The target is a type II toxin-antitoxin system RelE/ParE family toxin from Alcaligenaceae.

Target sequence: MLAVVWTDEALLDVQRLILFQLAHNGAEAVQDTAMGLFNFADGLPFNPRIWRQLKQFDGDVRRGLWSRYEIRYEIDDDTDELRVLRVFAQRENRST

Starting minibinder sequence: MSEEEEKRREKLRVIVSVLAPMAESLVNSYSKKLSPEKAELLKQELQEVVADLEDLVENPKEPNPEHIEELFKKFNDFYDFARKLLRESR

A model of the two together, with the target as the first chain:
Amino acid sequence: MLAVVWTDEALLDVQRLILFQLAHNGAEAVQDTAMGLFNFADGLPFNPRIWRQLKQFDGDVRRGLWSRYEIRYEIDDDTDELRVLRVFAQRENRST
Amino acid sequence: MSEEEEKRREKLRVIVSVLAPMAESLVNSYSKKLSPEKAELLKQELQEVVADLEDLVENPKEPNPEHIEELFKKFNDFYDFARKLLRESR
Repeated sequence: MLAVVWTDEALLDVQRLILFQLAHNGAEAVQDTAMGLFNFADGLPFNPRIWRQLKQFDGDVRRGLWSRYEIRYEIDDDTDELRVLRVFAQRENRST
Repeated sequence: MSEEEEKRREKLRVIVSVLAPMAESLVNSYSKKLSPEKAELLKQELQEVVADLEDLVENPKEPNPEHIEELFKKFNDFYDFARKLLRESR
């Protein structure tokens, strides 16, 4: 089963989200967000290709959705890794 | 302790309450892919980083620095160690 590996940039994304939640929502929101993101990522290796591939990137890069967050990850069968590349908070979708 | 210092400590406590379980969860996941010796080494390192994180909250070593950055640095250094150990095991 693929090992889940968070990149430095993905860890910084999570740190930014923790700080945002701490400033605006409180301790429970911080805990739910951070643990939810890590739990979601830890679950991806059970069905790593269930989410749509992003064809604009080299390699098998996909976009998963959990709660209000988008998780961009790459499947690398050569290294047996599922790499979490980025985490984005979904903005309120004013264009849709 | 002043009200401002207590508010600062509360923020640090919330961050540690997230970082420590995250580190534990990562160790549990990686230990399944490591040899018993490397899994034990990673668990020992986890105990040390959790102690460091808790110490930064209760006994800050420098007057009024932004300890949030130190918490994340401790966590990131631990994660770097964990990733290196995993990749050496392949």

Every structure here, and every gain, loss or tie in binding, is computed rather than measured.

## Variant 1

Problem: Does V18->M/Y79->M make the starting design a weaker binder of the target?

Solution: Yes, it is predicted to be far weaker. On binder helix 1, V18 rests against target V30, Q31 and A34; the longer methionine keeps only A34 of these and reaches I18. On helix 3, M79 still touches target L11 but loses the tyrosine's packing and backbone hydrogen bond with W6. Binder R87 also loses its salt bridge to target E81. Either change could be responsible, and the starting design remains the incumbent, the best so far.

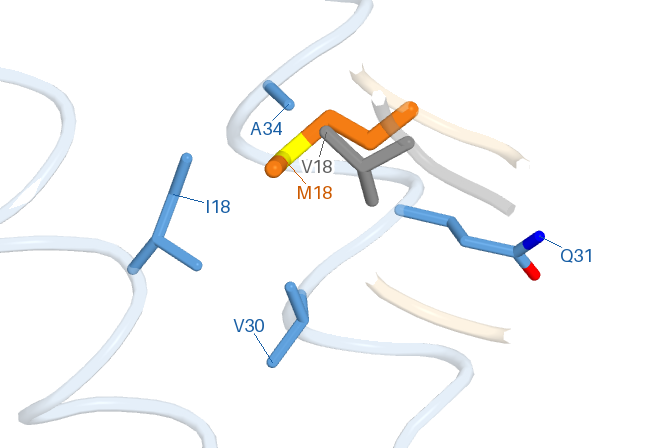
V18->M beside target I18, V30, Q31 and A34, with the old side chain gray, the new one orange and target residues blue. Throughout, dashed lines are the polar contacts of just the one model drawn; only those that persist from model to model count as bonds in the text.

## Variant 2

Problem: What is the verdict on M22->V/Y30->A in the binder?

Solution: Strongly detrimental, by prediction. Binder M22 lies against target F38, and binder Y30 hydrogen-bonds to the backbone of target V4. Valine has less reach and alanine has no hydroxyl, so both interactions may suffer, but the variant cannot be placed reliably enough to tell.

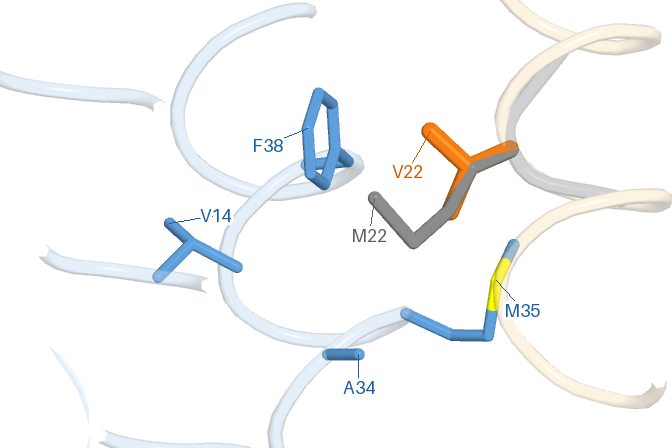
M22->V laid onto the earlier design's pose, near target V14, A34, M35 and F38.

## Variant 3

Problem: Is complex formation favoured or disfavoured by the binder change K33->V?

Solution: Neither; predicted binding is about the same. Binder K33 touches target A3 and hydrogen-bonds to the M1 backbone, whereas the short valine finds no lasting partner. Elsewhere, binder V18 trades target A34 for I18, and binder V14 leaves target V30. The lysine's contacts appear dispensable, but a tie leaves the incumbent in place.

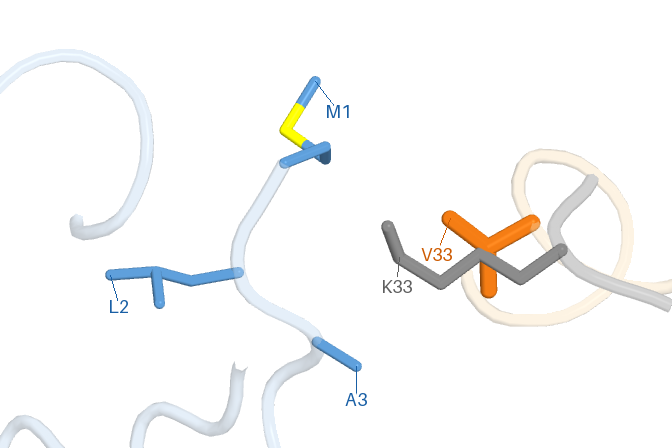
K33->V beside target M1, L2 and A3.

## Variant 4

Problem: Relative to the incumbent, would F72->W be expected to raise or lower binding?

Solution: Lower it, most likely by a lot. On binder helix 3, F72 nestles against Q15, I18 and L19 of a target helix. Tryptophan keeps Q15 and I18 but loses L19, and binder N76 loses its hydrogen bond to target Q15. The larger ring may fit poorly and disturb its neighbour.

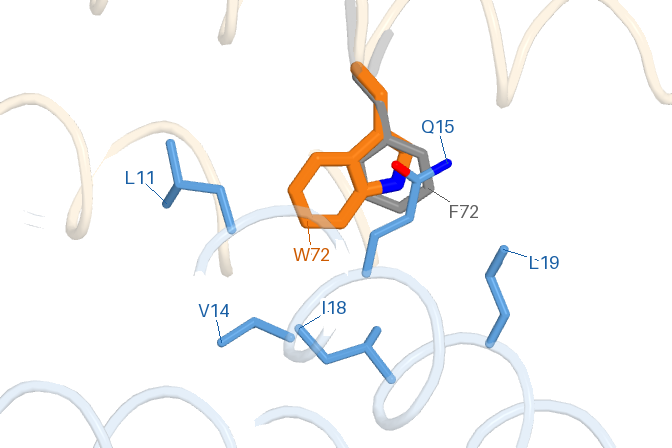
F72->W among target L11, V14, Q15, I18 and L19.

## Variant 5

Problem: Does F72->T weaken the binder's hold on the target?

Solution: Yes, the predicted hold is much weaker. No trustworthy bound arrangement emerges. Threonine is small, partly polar and branched close to the backbone, so it probably cannot replace the phenyl ring against target Q15, I18 and L19.

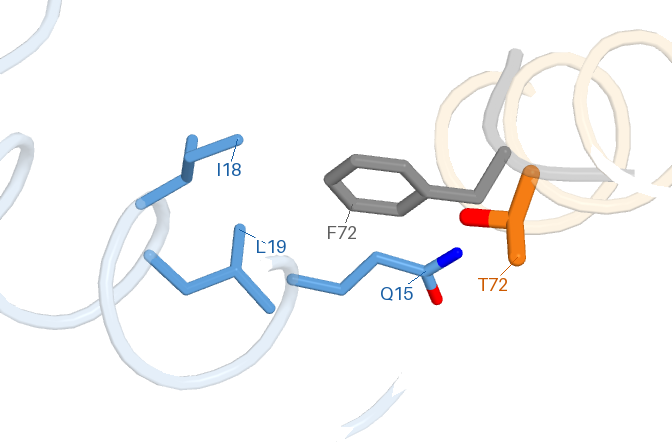
F72->T laid onto the earlier design's pose, near target Q15, I18 and L19.

## Variant 6

Problem: What is the verdict on the binder changes V18->L/L86->S?

Solution: Heavily detrimental, as computed. Binder V18 sits against target V30, Q31 and A34, while binder L86 only grazes target A3 and V5; the new contacts are too uncertain to read. Both variants that enlarge V18 fare badly, suggesting limited room, though each carries a second change.

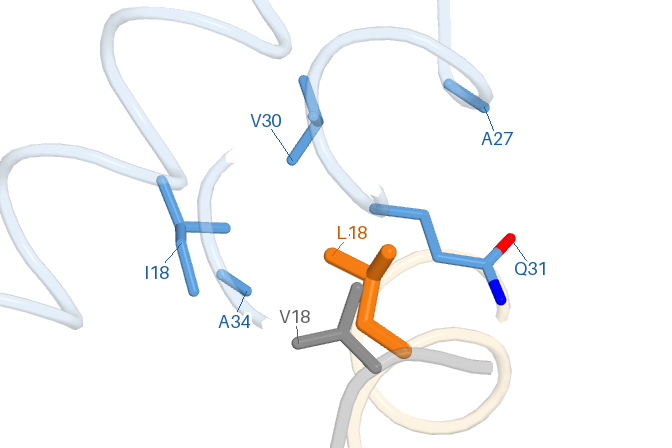
V18->L with target I18, A27, V30, Q31 and A34.

## Variant 7

Problem: Does F72->Y in the binder favour or disfavour complex formation?

Solution: It is predicted to disfavour it sharply. Tyrosine adds only a hydroxyl to the ring that meets target Q15, I18 and L19, yet the binder no longer has a convincing placement. That polar group may lack room or be costly to bury among nonpolar side chains.

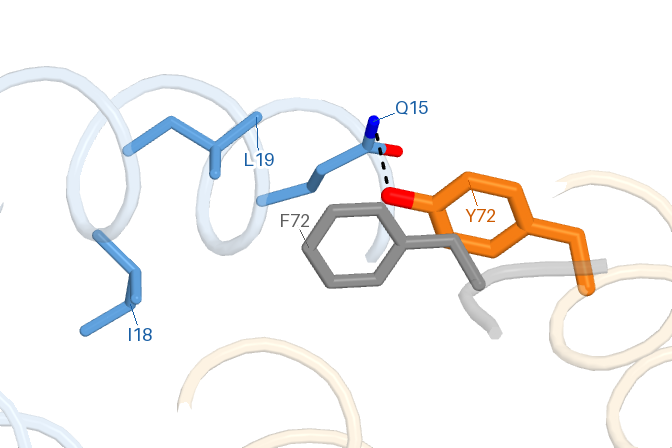
F72->Y beside target Q15, I18 and L19.

## Variant 8

Problem: Should Y30->L/F75->V be expected to raise or lower the incumbent's binding?

Solution: Lower it, probably steeply. Leucine cannot make the side-chain hydrogen bond from binder Y30 to the target V4 backbone, and valine replaces a ring that merely brushes target L11. The resulting structure is unreliable. Together with variant 2, this hints that Y30 matters, although neither variant isolates it.

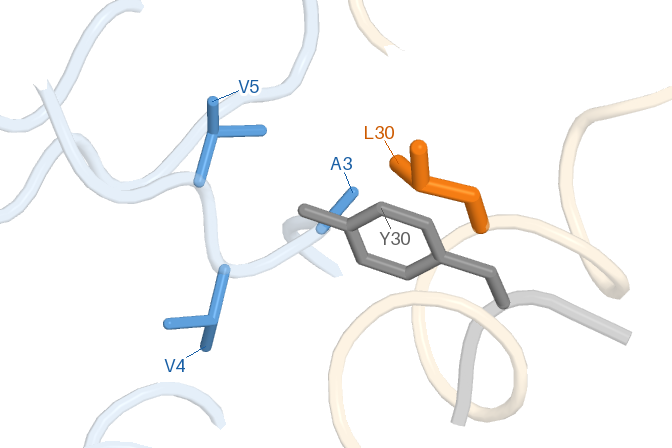
Y30->L near target A3, V4 and V5.

## Variant 9

Problem: Does I15->V/F72->Y make this a weaker binder?

Solution: Yes, far weaker in the prediction. Valine shortens binder I15, which leans on target L22, while tyrosine again brings a hydroxyl to the ring facing target Q15, I18 and L19. No dependable complex appears. F72->Y is damaging alone, so the effect of I15->V stays unknown.

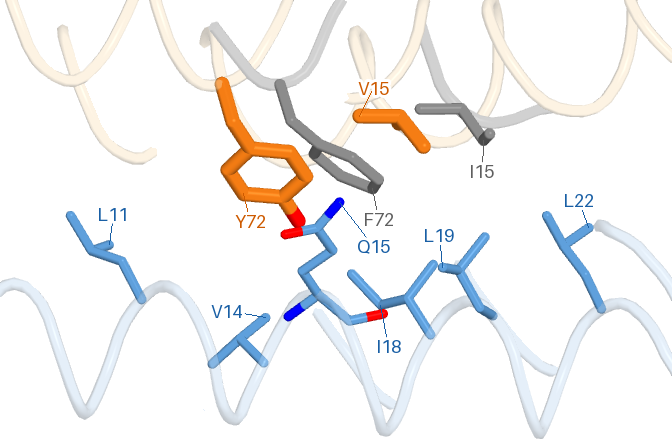
F72->Y and I15->V with target L11, V14, Q15, I18, L19 and L22.

## Variant 10

Problem: What is the verdict on K33->L in the binder?

Solution: Beneficial, by prediction. Leucine gives up the hydrogen bond to the target M1 backbone but keeps the packing against A3, perhaps because it reaches further than valine. Binder S29 gains a hydrogen bond to target D42, and binder R90 a salt bridge to target D80. Binder V14 and V18 rearrange just as with K33->V, so that shift is unlikely to explain the gain. This variant becomes the incumbent.

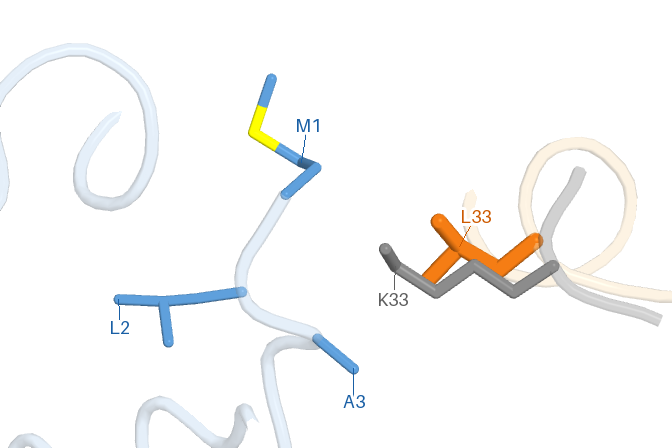
K33->L beside target M1, L2 and A3.

## Variant 11

Problem: Is complex formation favoured or disfavoured by adding V16->A/R83->K to the incumbent?

Solution: Favoured, as modelled. Binder position 16 has no stable target contact before or after. K83 keeps the arginine's salt bridge to target D8 but drops its packing on V5 and its hydrogen bond to the W6 backbone.

The binder also shifts: its V14, V18 and P21 gain target V30, A34 and M35, respectively. Meanwhile its V18 leaves target I18, and its S29 and Y30 lose hydrogen bonds to target D42 and V4. The new seating may explain the gain, but neither change can be credited alone. Both are carried forward.

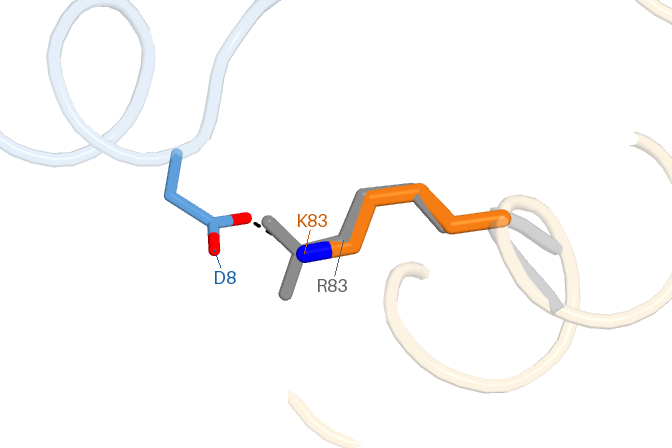
R83->K near target D8, with the old binder laid onto the new pose.

## Variant 12

Problem: Relative to the incumbent, would P60->S/Y79->N be expected to raise or lower binding?

Solution: Raise it, most likely. Binder position 60 lies in a loop, where neither residue holds on to the target. N79 surrenders the tyrosine's contacts with target W6, keeps L11 and adds a hydrogen bond to D8. Binder K83 now bonds to the target W6 backbone and binder M22 reaches target V14, while binder L26 and L33 lose target F38 and D80, respectively.

An amide can donate a hydrogen bond to aspartate, as the earlier methionine cannot, which may help; the loop change could also contribute. Both changes join the incumbent.

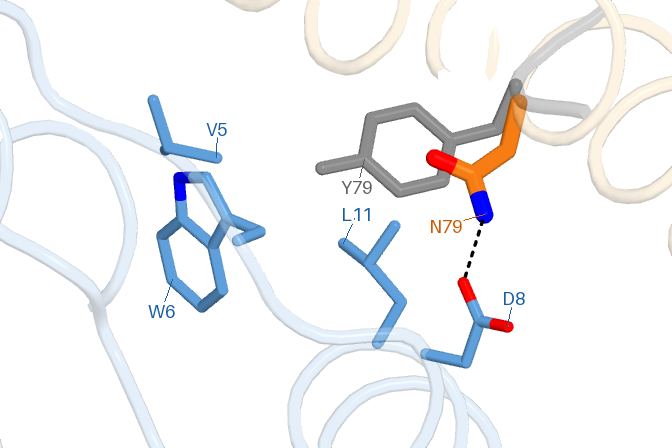
Y79->N among target V5, W6, D8 and L11.

## Variant 13

Problem: Does I68->L/N76->Y make the incumbent a weaker binder?

Solution: No, predicted binding is essentially unchanged. On binder helix 3, I68 skims target L19 and L22, whereas leucine settles against L19. Y76 preserves the hydrogen bond to target Q15 and adds packing on L11 and L12. Helix 1 contacts reshuffle, and binder N79 loses its bond to target D8. Gains and losses may cancel, and the incumbent stays.

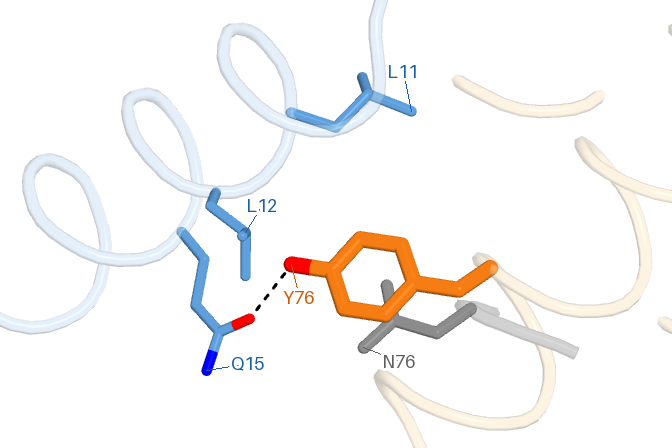
N76->Y beside target L11, L12 and Q15.

## Variant 14

Problem: What is the verdict on K32->L/F72->L in the binder?

Solution: Roughly neutral, as computed. L32 touches target A3 just as the lysine does. L72 keeps target Q15 but loses I18 and L19, and the contacts do not explain why this costs so little. Leucine may be tolerated because it is nonpolar without being oversized, though the incumbent has also changed since the earlier F72 variants. Neither change is kept.

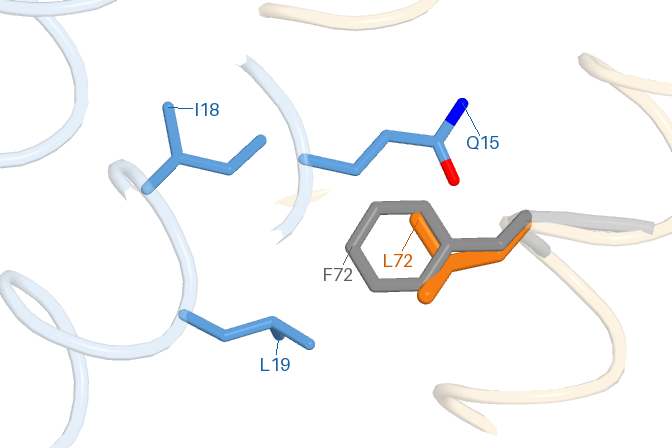
F72->L near target Q15, I18 and L19.

## Variant 15

Problem: Is complex formation favoured or disfavoured by the binder changes I68->L/F72->L?

Solution: Neither; it is predicted to be about the same. L72 again retains only target Q15, while L68 firms up a marginal contact with target L19. That might compensate, but variant 14 ties without it. The incumbent stands.

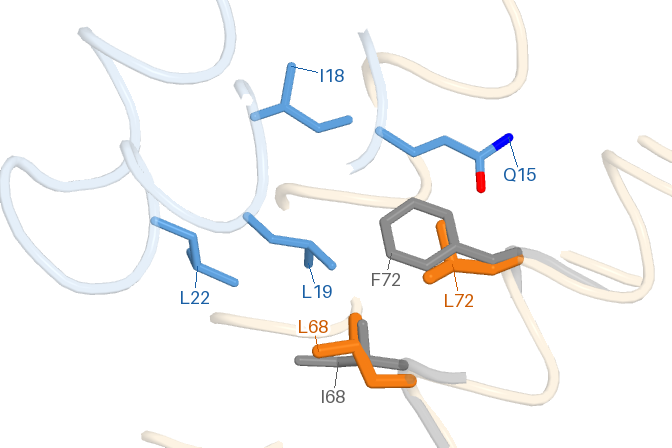
F72->L and I68->L with target Q15, I18, L19 and L22.

## Variant 16

Problem: Would K11->R/F75->S be expected to raise or lower the incumbent's binding?

Solution: Neither; binding would likely stay much the same. Arginine, like lysine, offers a long side chain to target L22. Serine loses the ring's packing on target L11 and only grazes Q15. Binder S29 gains a bond to the target V4 backbone and binder L86 meets target V5, while binder N79 loses its bond to target D8. These exchanges may balance, and the changes are not adopted.

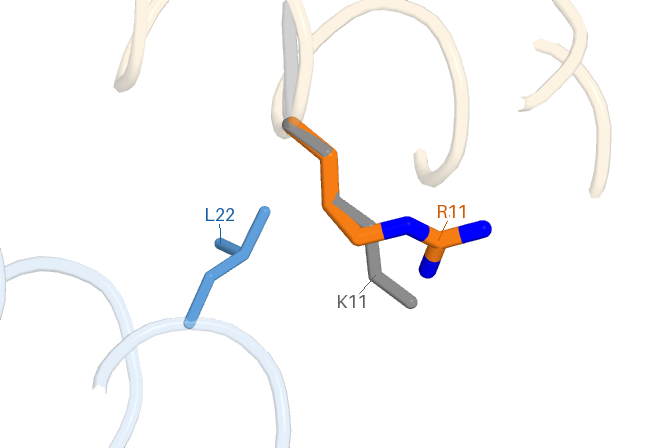
K11->R beside target L22.

## Variant 17

Problem: Does S29->V make this a weaker binder of the target?

Solution: Yes, it is predicted to be much weaker. On binder helix 1, S29 lies against target V4, and with valine there the complex cannot be modelled with confidence. A bulkier, branched side chain may crowd this approach to the target strand, and it removes a hydroxyl that forms hydrogen bonds in several other variants.

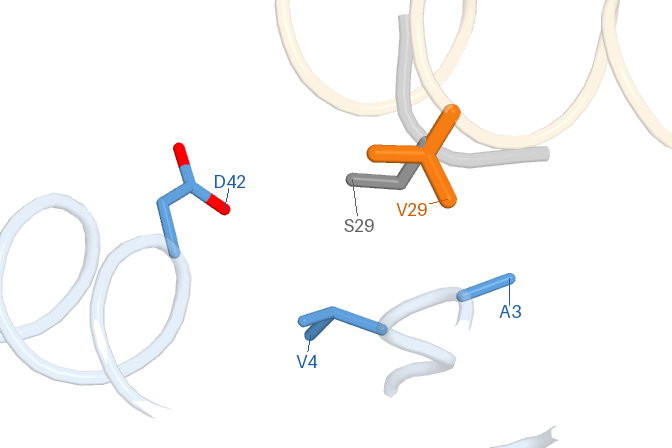
S29->V near target A3, V4 and D42.

## The resulting design

The best design overall is variant 12, carrying V16->A/K33->L/P60->S/Y79->N/R83->K. It is predicted to bind far better than the start, with a confidently modelled interface.

Final sequence: MSEEEEKRREKLRVIASVLAPMAESLVNSYSKLLSPEKAELLKQELQEVVADLEDLVENSKEPNPEHIEELFKKFNDFNDFAKKLLRESR

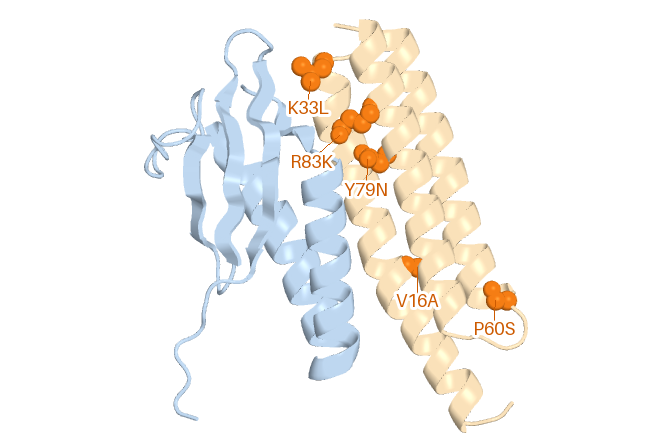
The whole final complex, with the target pale blue, the binder pale orange and side chains that differ from the start as orange spheres.

## What the target wants

The predictions favour a largely nonpolar face on binder helix 1. Binder V14, I15, V18, P21 and M22 cover a target surface that includes I18, L22, V30, A34, M35 and F38, while binder S17 and S25 hydrogen-bond to target Q31 and D42. Along the target strand from A3 to W6, the favoured binder residues are a small serine at 29, leucine at 33 and probably tyrosine at 30, which bonds to the backbone.

On binder helix 3, the predictions favour a medium-sized hydrophobe at 72: phenylalanine against target Q15, I18 and L19, with leucine tolerated in the later design. Polar groups complete this face, with binder N76 bonding to target Q15, binder N79 and K83 engaging target D8, and nearby binder R90 pairing with target E81.

The clearest binder changes to avoid are tryptophan, tyrosine or threonine at 72 and valine at 29. Enlarging V18, shortening M22 and replacing Y30 also look risky, though that evidence comes only from paired changes. Extra packing from binder positions 68 and 76 brings no predicted gain in the combinations tried.